Designing a minibinder against arsenate reductase

The target, arsenate reductase, is represented by this sequence: MDDAEAWVPDACTLPTADRPFRVAEFDDLLAGAVRHRPEHTRLVLELEPRPEVAARAADLAVRETGCCSFFTFELTATGGALSLAISVPRSRAEVLDALATR

The starting binder has 84 residues: RISEKAAAKILAGADKVIKKSLGAEGLTFKLIASKGSFTITFEDEGDSETVELFFDLFDSSDAEEAAEKFTEILDKIAKRFKKK

In silico complex, binder last:
């Protein structure tokens, strides 16, 4: 399997302090959220149910999907509730550990 | 990689439906974003619509056209539920 390591930059592009655009977006959502970790591969953020918060969450989901291929985002808006669920493959669970401890 | 133009169009379409879902009882919006696809489900009292957008993501012109169609469908969904 010759070029499997071509994914190393994608694996190394997890949201960190050295990526100010995405780090700021994650930090804004994390700071205002009630955090749940129902599984080691799934982090759920209960967000303030405001349109601008939802816009930030949707923006993060769309842009991270285009850059970091192992995330799955589920943004749910219903009545007075807004949540963002972030899932990764089991082999990437340490990325969620890093996000959850920010 | 999704282009900035395609991302902006997807977000503009989703914003309309999100605002409606946050402000109304009985409406549910869900966006699922993963590599190669975006899925939106909109539900109102047991009626539901699902819109799927699949990207083979190395051609940015295809992504922009698909995002435009996606936005048009979201606008139709938002108008459909305006009458309630």

The site is a target helix, running from P51 to G66, and a neighboring strand. The binder lays its first helix against the former and pairs its first strand with the backbone of target F73, L75 and A77. All structures here are computed, and every effect on binding is a prediction drawn from them. Replacements are always in the binder, and each mutant is made from, and compared with, the best design so far.

The binder is first altered by A8E/T28E/F38V, and its predicted grip stays about as it was. In the first strand, E28 takes over threonine's hydrogen bond to target T78, while in the second, the smaller V38 only grazes target V62. Contacts shift along the helix too, and the starting design is kept.

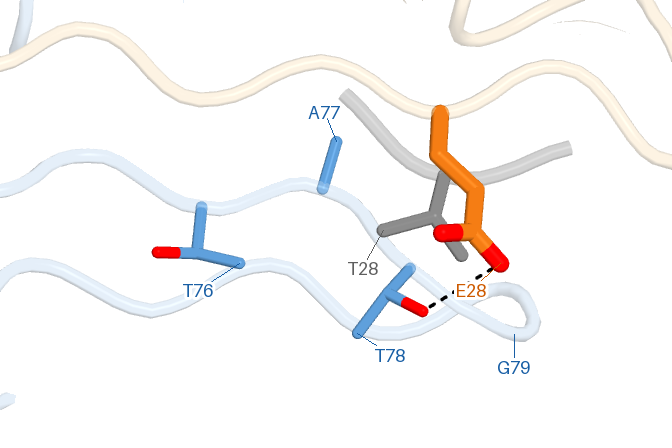
T28E beside target T76 to G79, with the old side chain gray, the new one orange and target residues blue. Throughout, dashed lines are the polar contacts of just the one model drawn; some don't hold up in repeat predictions, and the text doesn't count them.

For R1H/K69A, the interface is predicted to bind better, and both replacements are kept. Neither new residue touches the target steadily, so any effect is probably indirect. Elsewhere, binder G36 gains a backbone hydrogen bond with target T65, and binder S34 a hydrogen bond to target T72.

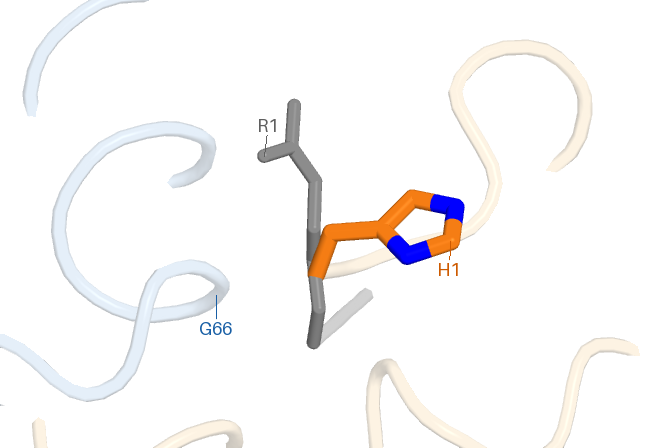
R1H near target G66.

The binder with A7S/L27D/L31F/G36A should bind less avidly than the best design so far. In the first strand, F31 preserves leucine's contacts, but D27 loses a hydrogen bond to target T78. A36 gives up the backbone bond with target T65, perhaps because this loop needs a conformation that comes easily only to glycine.

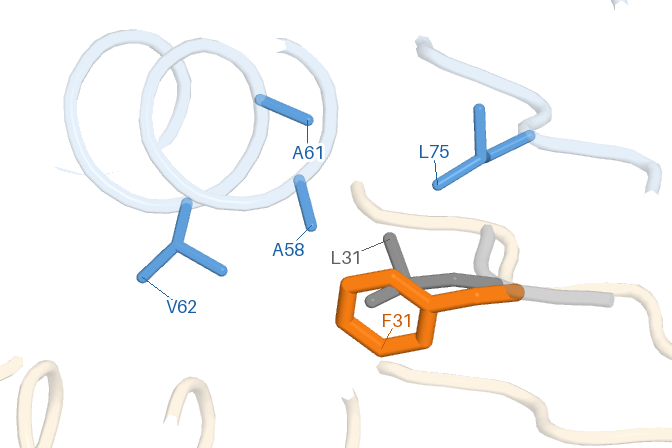
L31F with target A58, A61, V62 and L75.

The model suggests that E4L/F29M/A33T/S34R leaves affinity much lower than before. Along the binder strand, M29 and T33 maintain the backbone pairing, and T33 even adds a hydrogen bond to target T65. R34, however, loses serine's bonds to target T65 and T72. New contacts from helix residue L4 to target V62 and R63 do not rescue the mutant.

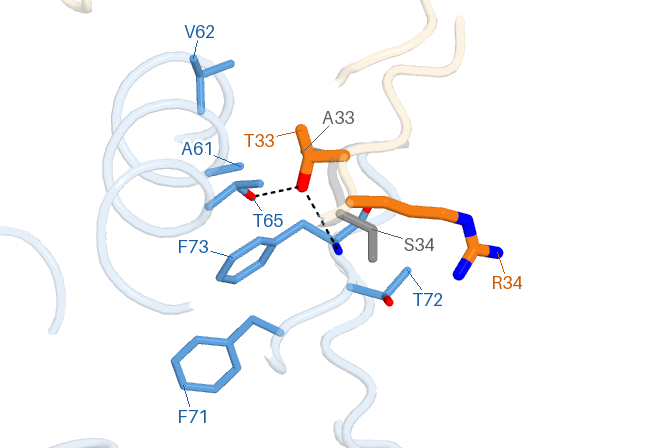
A33T/S34R among target A61, V62, T65 and F71 to F73.

D15W/F29L/A33N/K35Q likely disfavors complex formation strongly. W15 spreads from the binder helix over target P51, A54 and A55, but the loop at binder positions 35 and 36 loses its bonds to target T65. N33 puts a polar amide where a methyl group rested against target A61, a possible cost even though it finds a hydrogen bond.

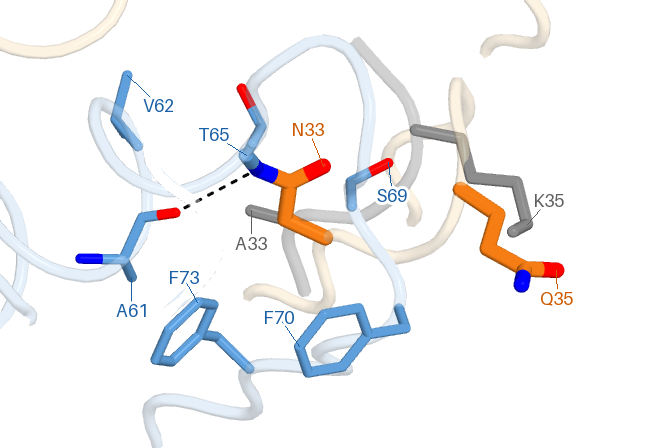
A33N/K35Q near target A61, V62, T65, S69, F70 and F73.

With E25D/K30R, the modeled grip is essentially unchanged, and neither replacement is kept. Loop residue 25 skims target G79 in either form. R30 trades lysine's contact with target T76 for a salt bridge with target E74, which may be too exposed to water to add much.

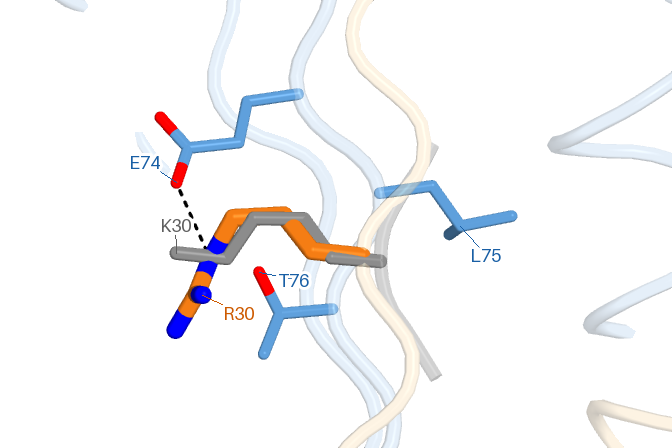
K30R beside target E74, L75 and T76.

The L11N/L57R interface is expected to bind worse. Helix residue L11 covers target A58, D59 and V62, whereas N11 holds only D59, albeit with a hydrogen bond. In a binder loop, R57 abandons leucine's contact with the same valine. Both changes strip nonpolar cover from target V62, a plausible source of the loss.

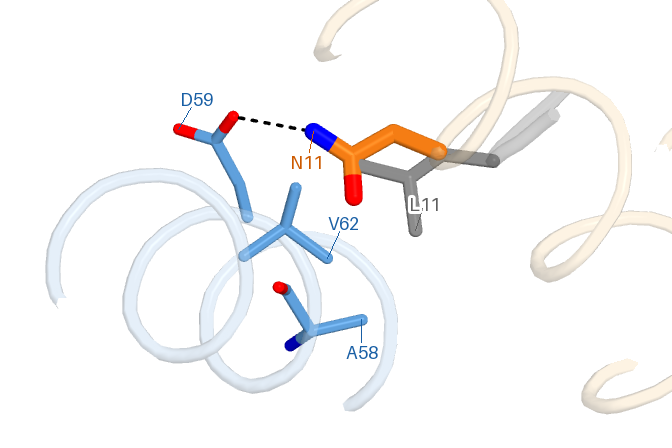
L11N facing target A58, D59 and V62.

The L11E/A24L/E25D/F58L mutant should bind far less avidly. E11 also forfeits target A58 and V62, and it brings a negative charge close to target D59, so repulsion may compound the lost packing. The other replacements, all in loops, give up light contacts with target G79 and G66.

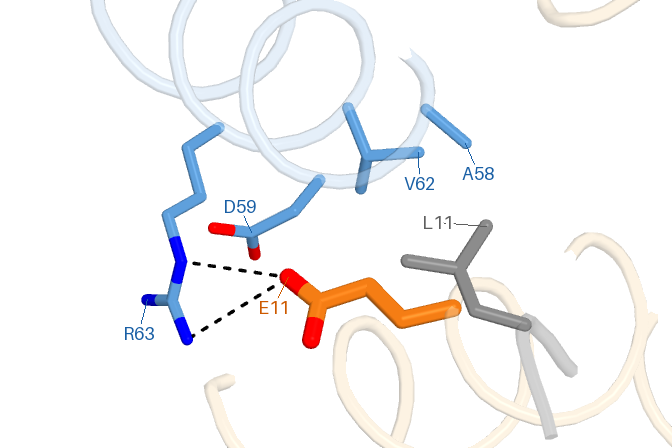
L11E with target A58, D59, V62 and R63.

In the model, I18L/E25Y/F29L lowers affinity sharply. L18 settles from the helix onto target A54 and L75, Y25 makes no steady contact, and L29 retains the backbone pairing with target A77. Binder G36 loses its bond to target T65, but the contacts hardly explain so large a drop. The missing ring at position 29 may matter for the binder's own packing.

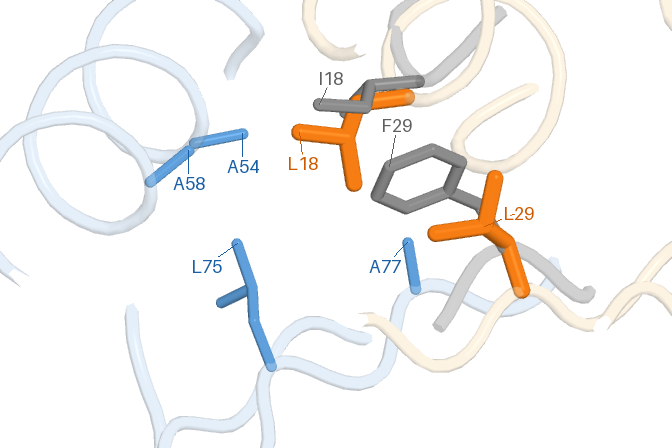
I18L/F29L near target A54, A58, L75 and A77.

A7V/D15N/S34E likely favors complex formation, and all three are carried forward. E34 keeps the hydrogen bond to target T72, V7 and N15 lightly touch the target helix, and binder F58 now rests on target G66. Removing the charge of D15 may suit this acidic target, though no replacement is tested alone.

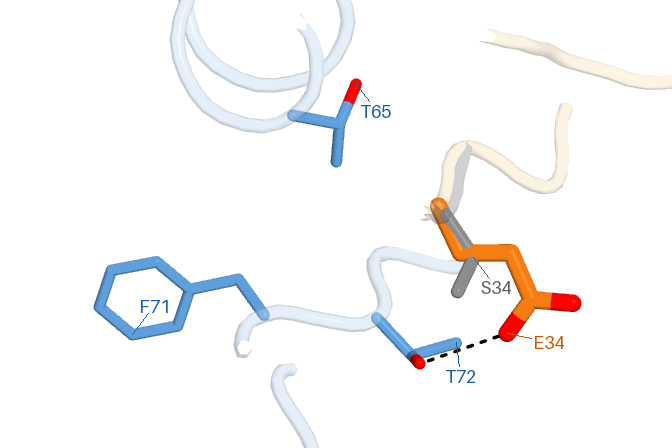
S34E beside target T65, F71 and T72.

When the binder is altered by L22Q/F29Y/F38Y, its predicted grip is greatly loosened, and the model cannot place it reliably. Beforehand, helix residue L22 lies against target P49, R50 and A77, and binder F38 against target V62. All three replacements add polar groups at nonpolar positions, which could be costly, but there are no trustworthy new contacts to examine.

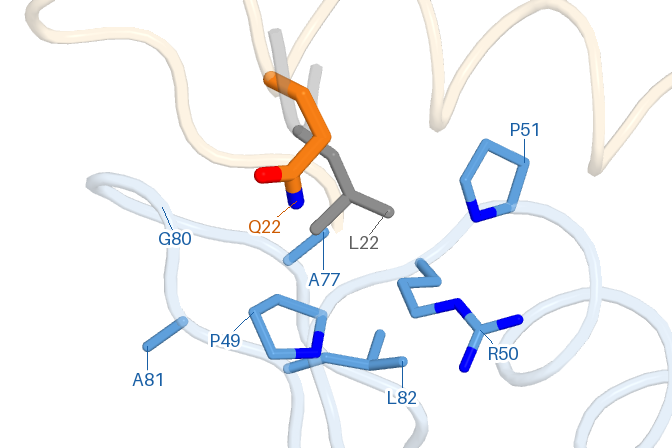
L22Q with target P49 to P51, A77 and G80 to L82.

For S21A/F38V/S48G, the computed interface binds better, making this the best design so far. V38 still meets target V62, and binder V7 now presses against it too. A21 only brushes target A77, and G48, in the third strand, has no steady contact. F38V also appeared in a neutral mutant, so its own contribution is uncertain.

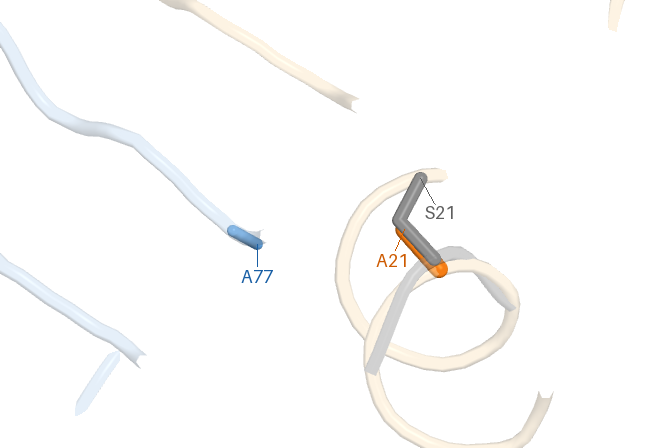
S21A next to target A77.

The binder with L22R/L31V/A33L should bind much less avidly. R22 loosens leucine's hold around target P49, and the shorter V31 no longer reaches target V62. L33 shifts from target A61 and T65 toward V62, while binder E34 and K35 lose their backbone bonds to target T65, as though the extra bulk displaced the end of the strand.

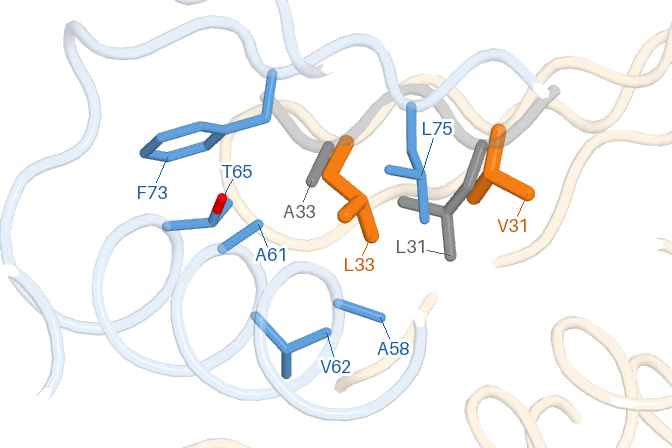
A33L/L31V among target A58, A61, V62, T65, F73 and L75.

The model puts affinity higher with A8E/S37A/E65R/A78I, and all four are retained. E8 comes near target R63, a complementary charge, and A37 grazes target T65, as serine did. Binder R65 and I78, in the second helix, have no steady target contact. Binder E45 gains a hydrogen bond to target T78, but the contacts single out no cause.

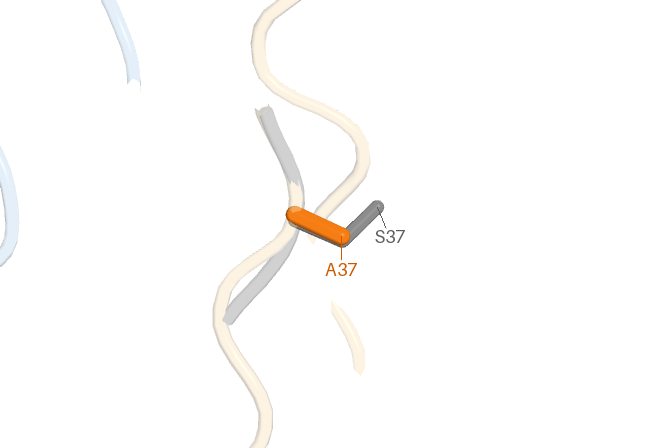
S37A, with no target residue close enough to be drawn.

E4D/L22A/T28D/F29H likely weighs heavily against complex formation. The shorter D4 loses the salt bridge with target R63, and A22 keeps target P51 but lets go of P49, R50 and A77. D28 and H29 preserve their predecessors' contacts, yet binder V7, L11 and L31 each lose some packing against the target helix.

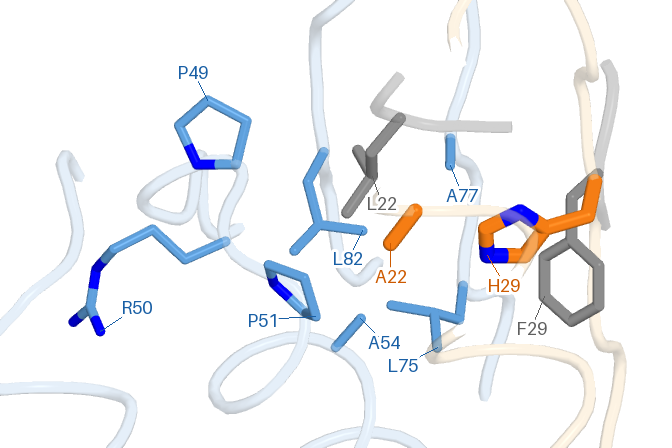
L22A/F29H near target P49 to P51, A54, L75, A77 and L82.

Altering the binder by E4D/N15Y/G36L loosens its predicted grip. Here D4 does keep the salt bridge, and Y15 extends onto target P51. L36 touches target G66 but loses one of glycine's hydrogen bonds to target T65, again suggesting that this loop accommodates a side chain poorly.

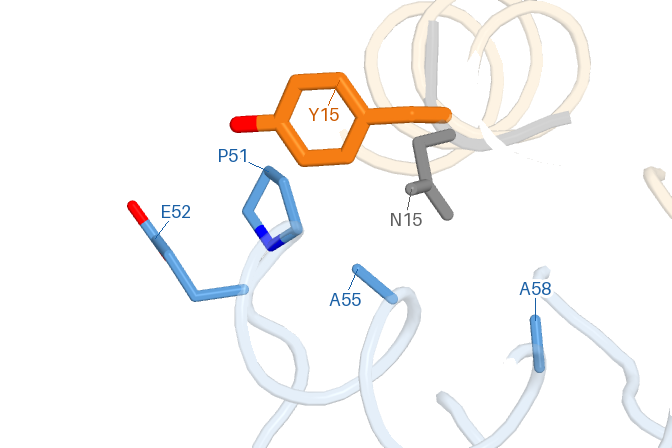
N15Y beside target P51, E52, A55 and A58.

For L22M/I32L/A33E, the interface is predicted to bind worse. M22 retains most of leucine's contacts but misses target A77, and L32 slackens against target E74. E33 puts a charge into alanine's snug position and loses packing with target T65 and F73, while the backbone bonds from binder E34 and K35 to target T65 disappear.

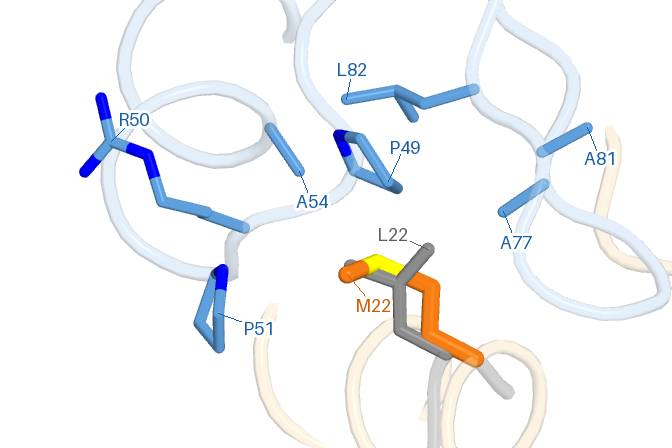
L22M with target P49 to P51, A54, A77, A81 and L82.

The best design overall combines R1H/K69A, A7V/D15N/S34E, S21A/F38V/S48G and A8E/S37A/E65R/A78I. It has a confidently modeled interface and is predicted to bind far better than the start. Its sequence is: HISEKAVEKILAGANKVIKKALGAEGLTFKLIAEKGAVTITFEDEGDGETVELFFDLFDSSDAERAAEAFTEILDKIIKRFKKK

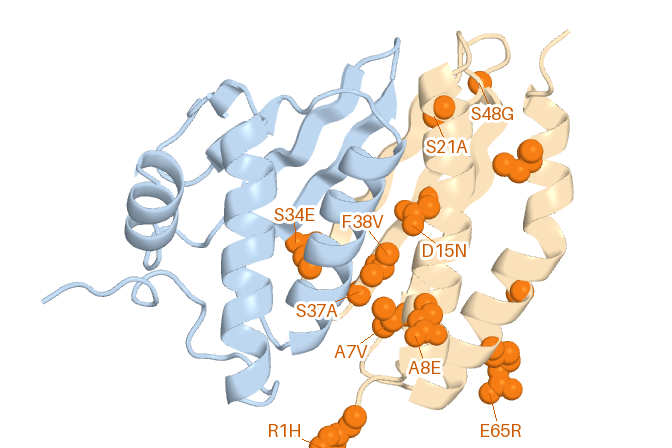
The final complex, with the target pale blue, the binder pale orange and side chains that differ from the start as orange spheres.

For this target, the predictions favor a binder strand paired through positions 29, 31 and 33 with target A77, L75 and F73, together with nonpolar cover for the adjacent helix. Binder V7, L11, L31 and V38 gather around target V62, and binder L22 fits between target P49, P51 and A77. Phenylalanine is preferred at binder position 29, alanine at 33, and glycine at 36, where the backbone bonds to target T65. Polar residues suit the rim, with binder E4, K30, E34 and T28 meeting target R63, E74, T72 and T78, respectively.

The predictions argue against polar or charged replacements for binder L11 and L22, especially an acid facing target D59, as well as added bulk at binder positions 33 and 36 and any of the substitutes tried for F29. Because the replacements came in groups, these preferences are inferences, firmest where several different substitutes accompany a loss. An extra hydrogen bond or a larger contact patch does not by itself ensure better predicted binding.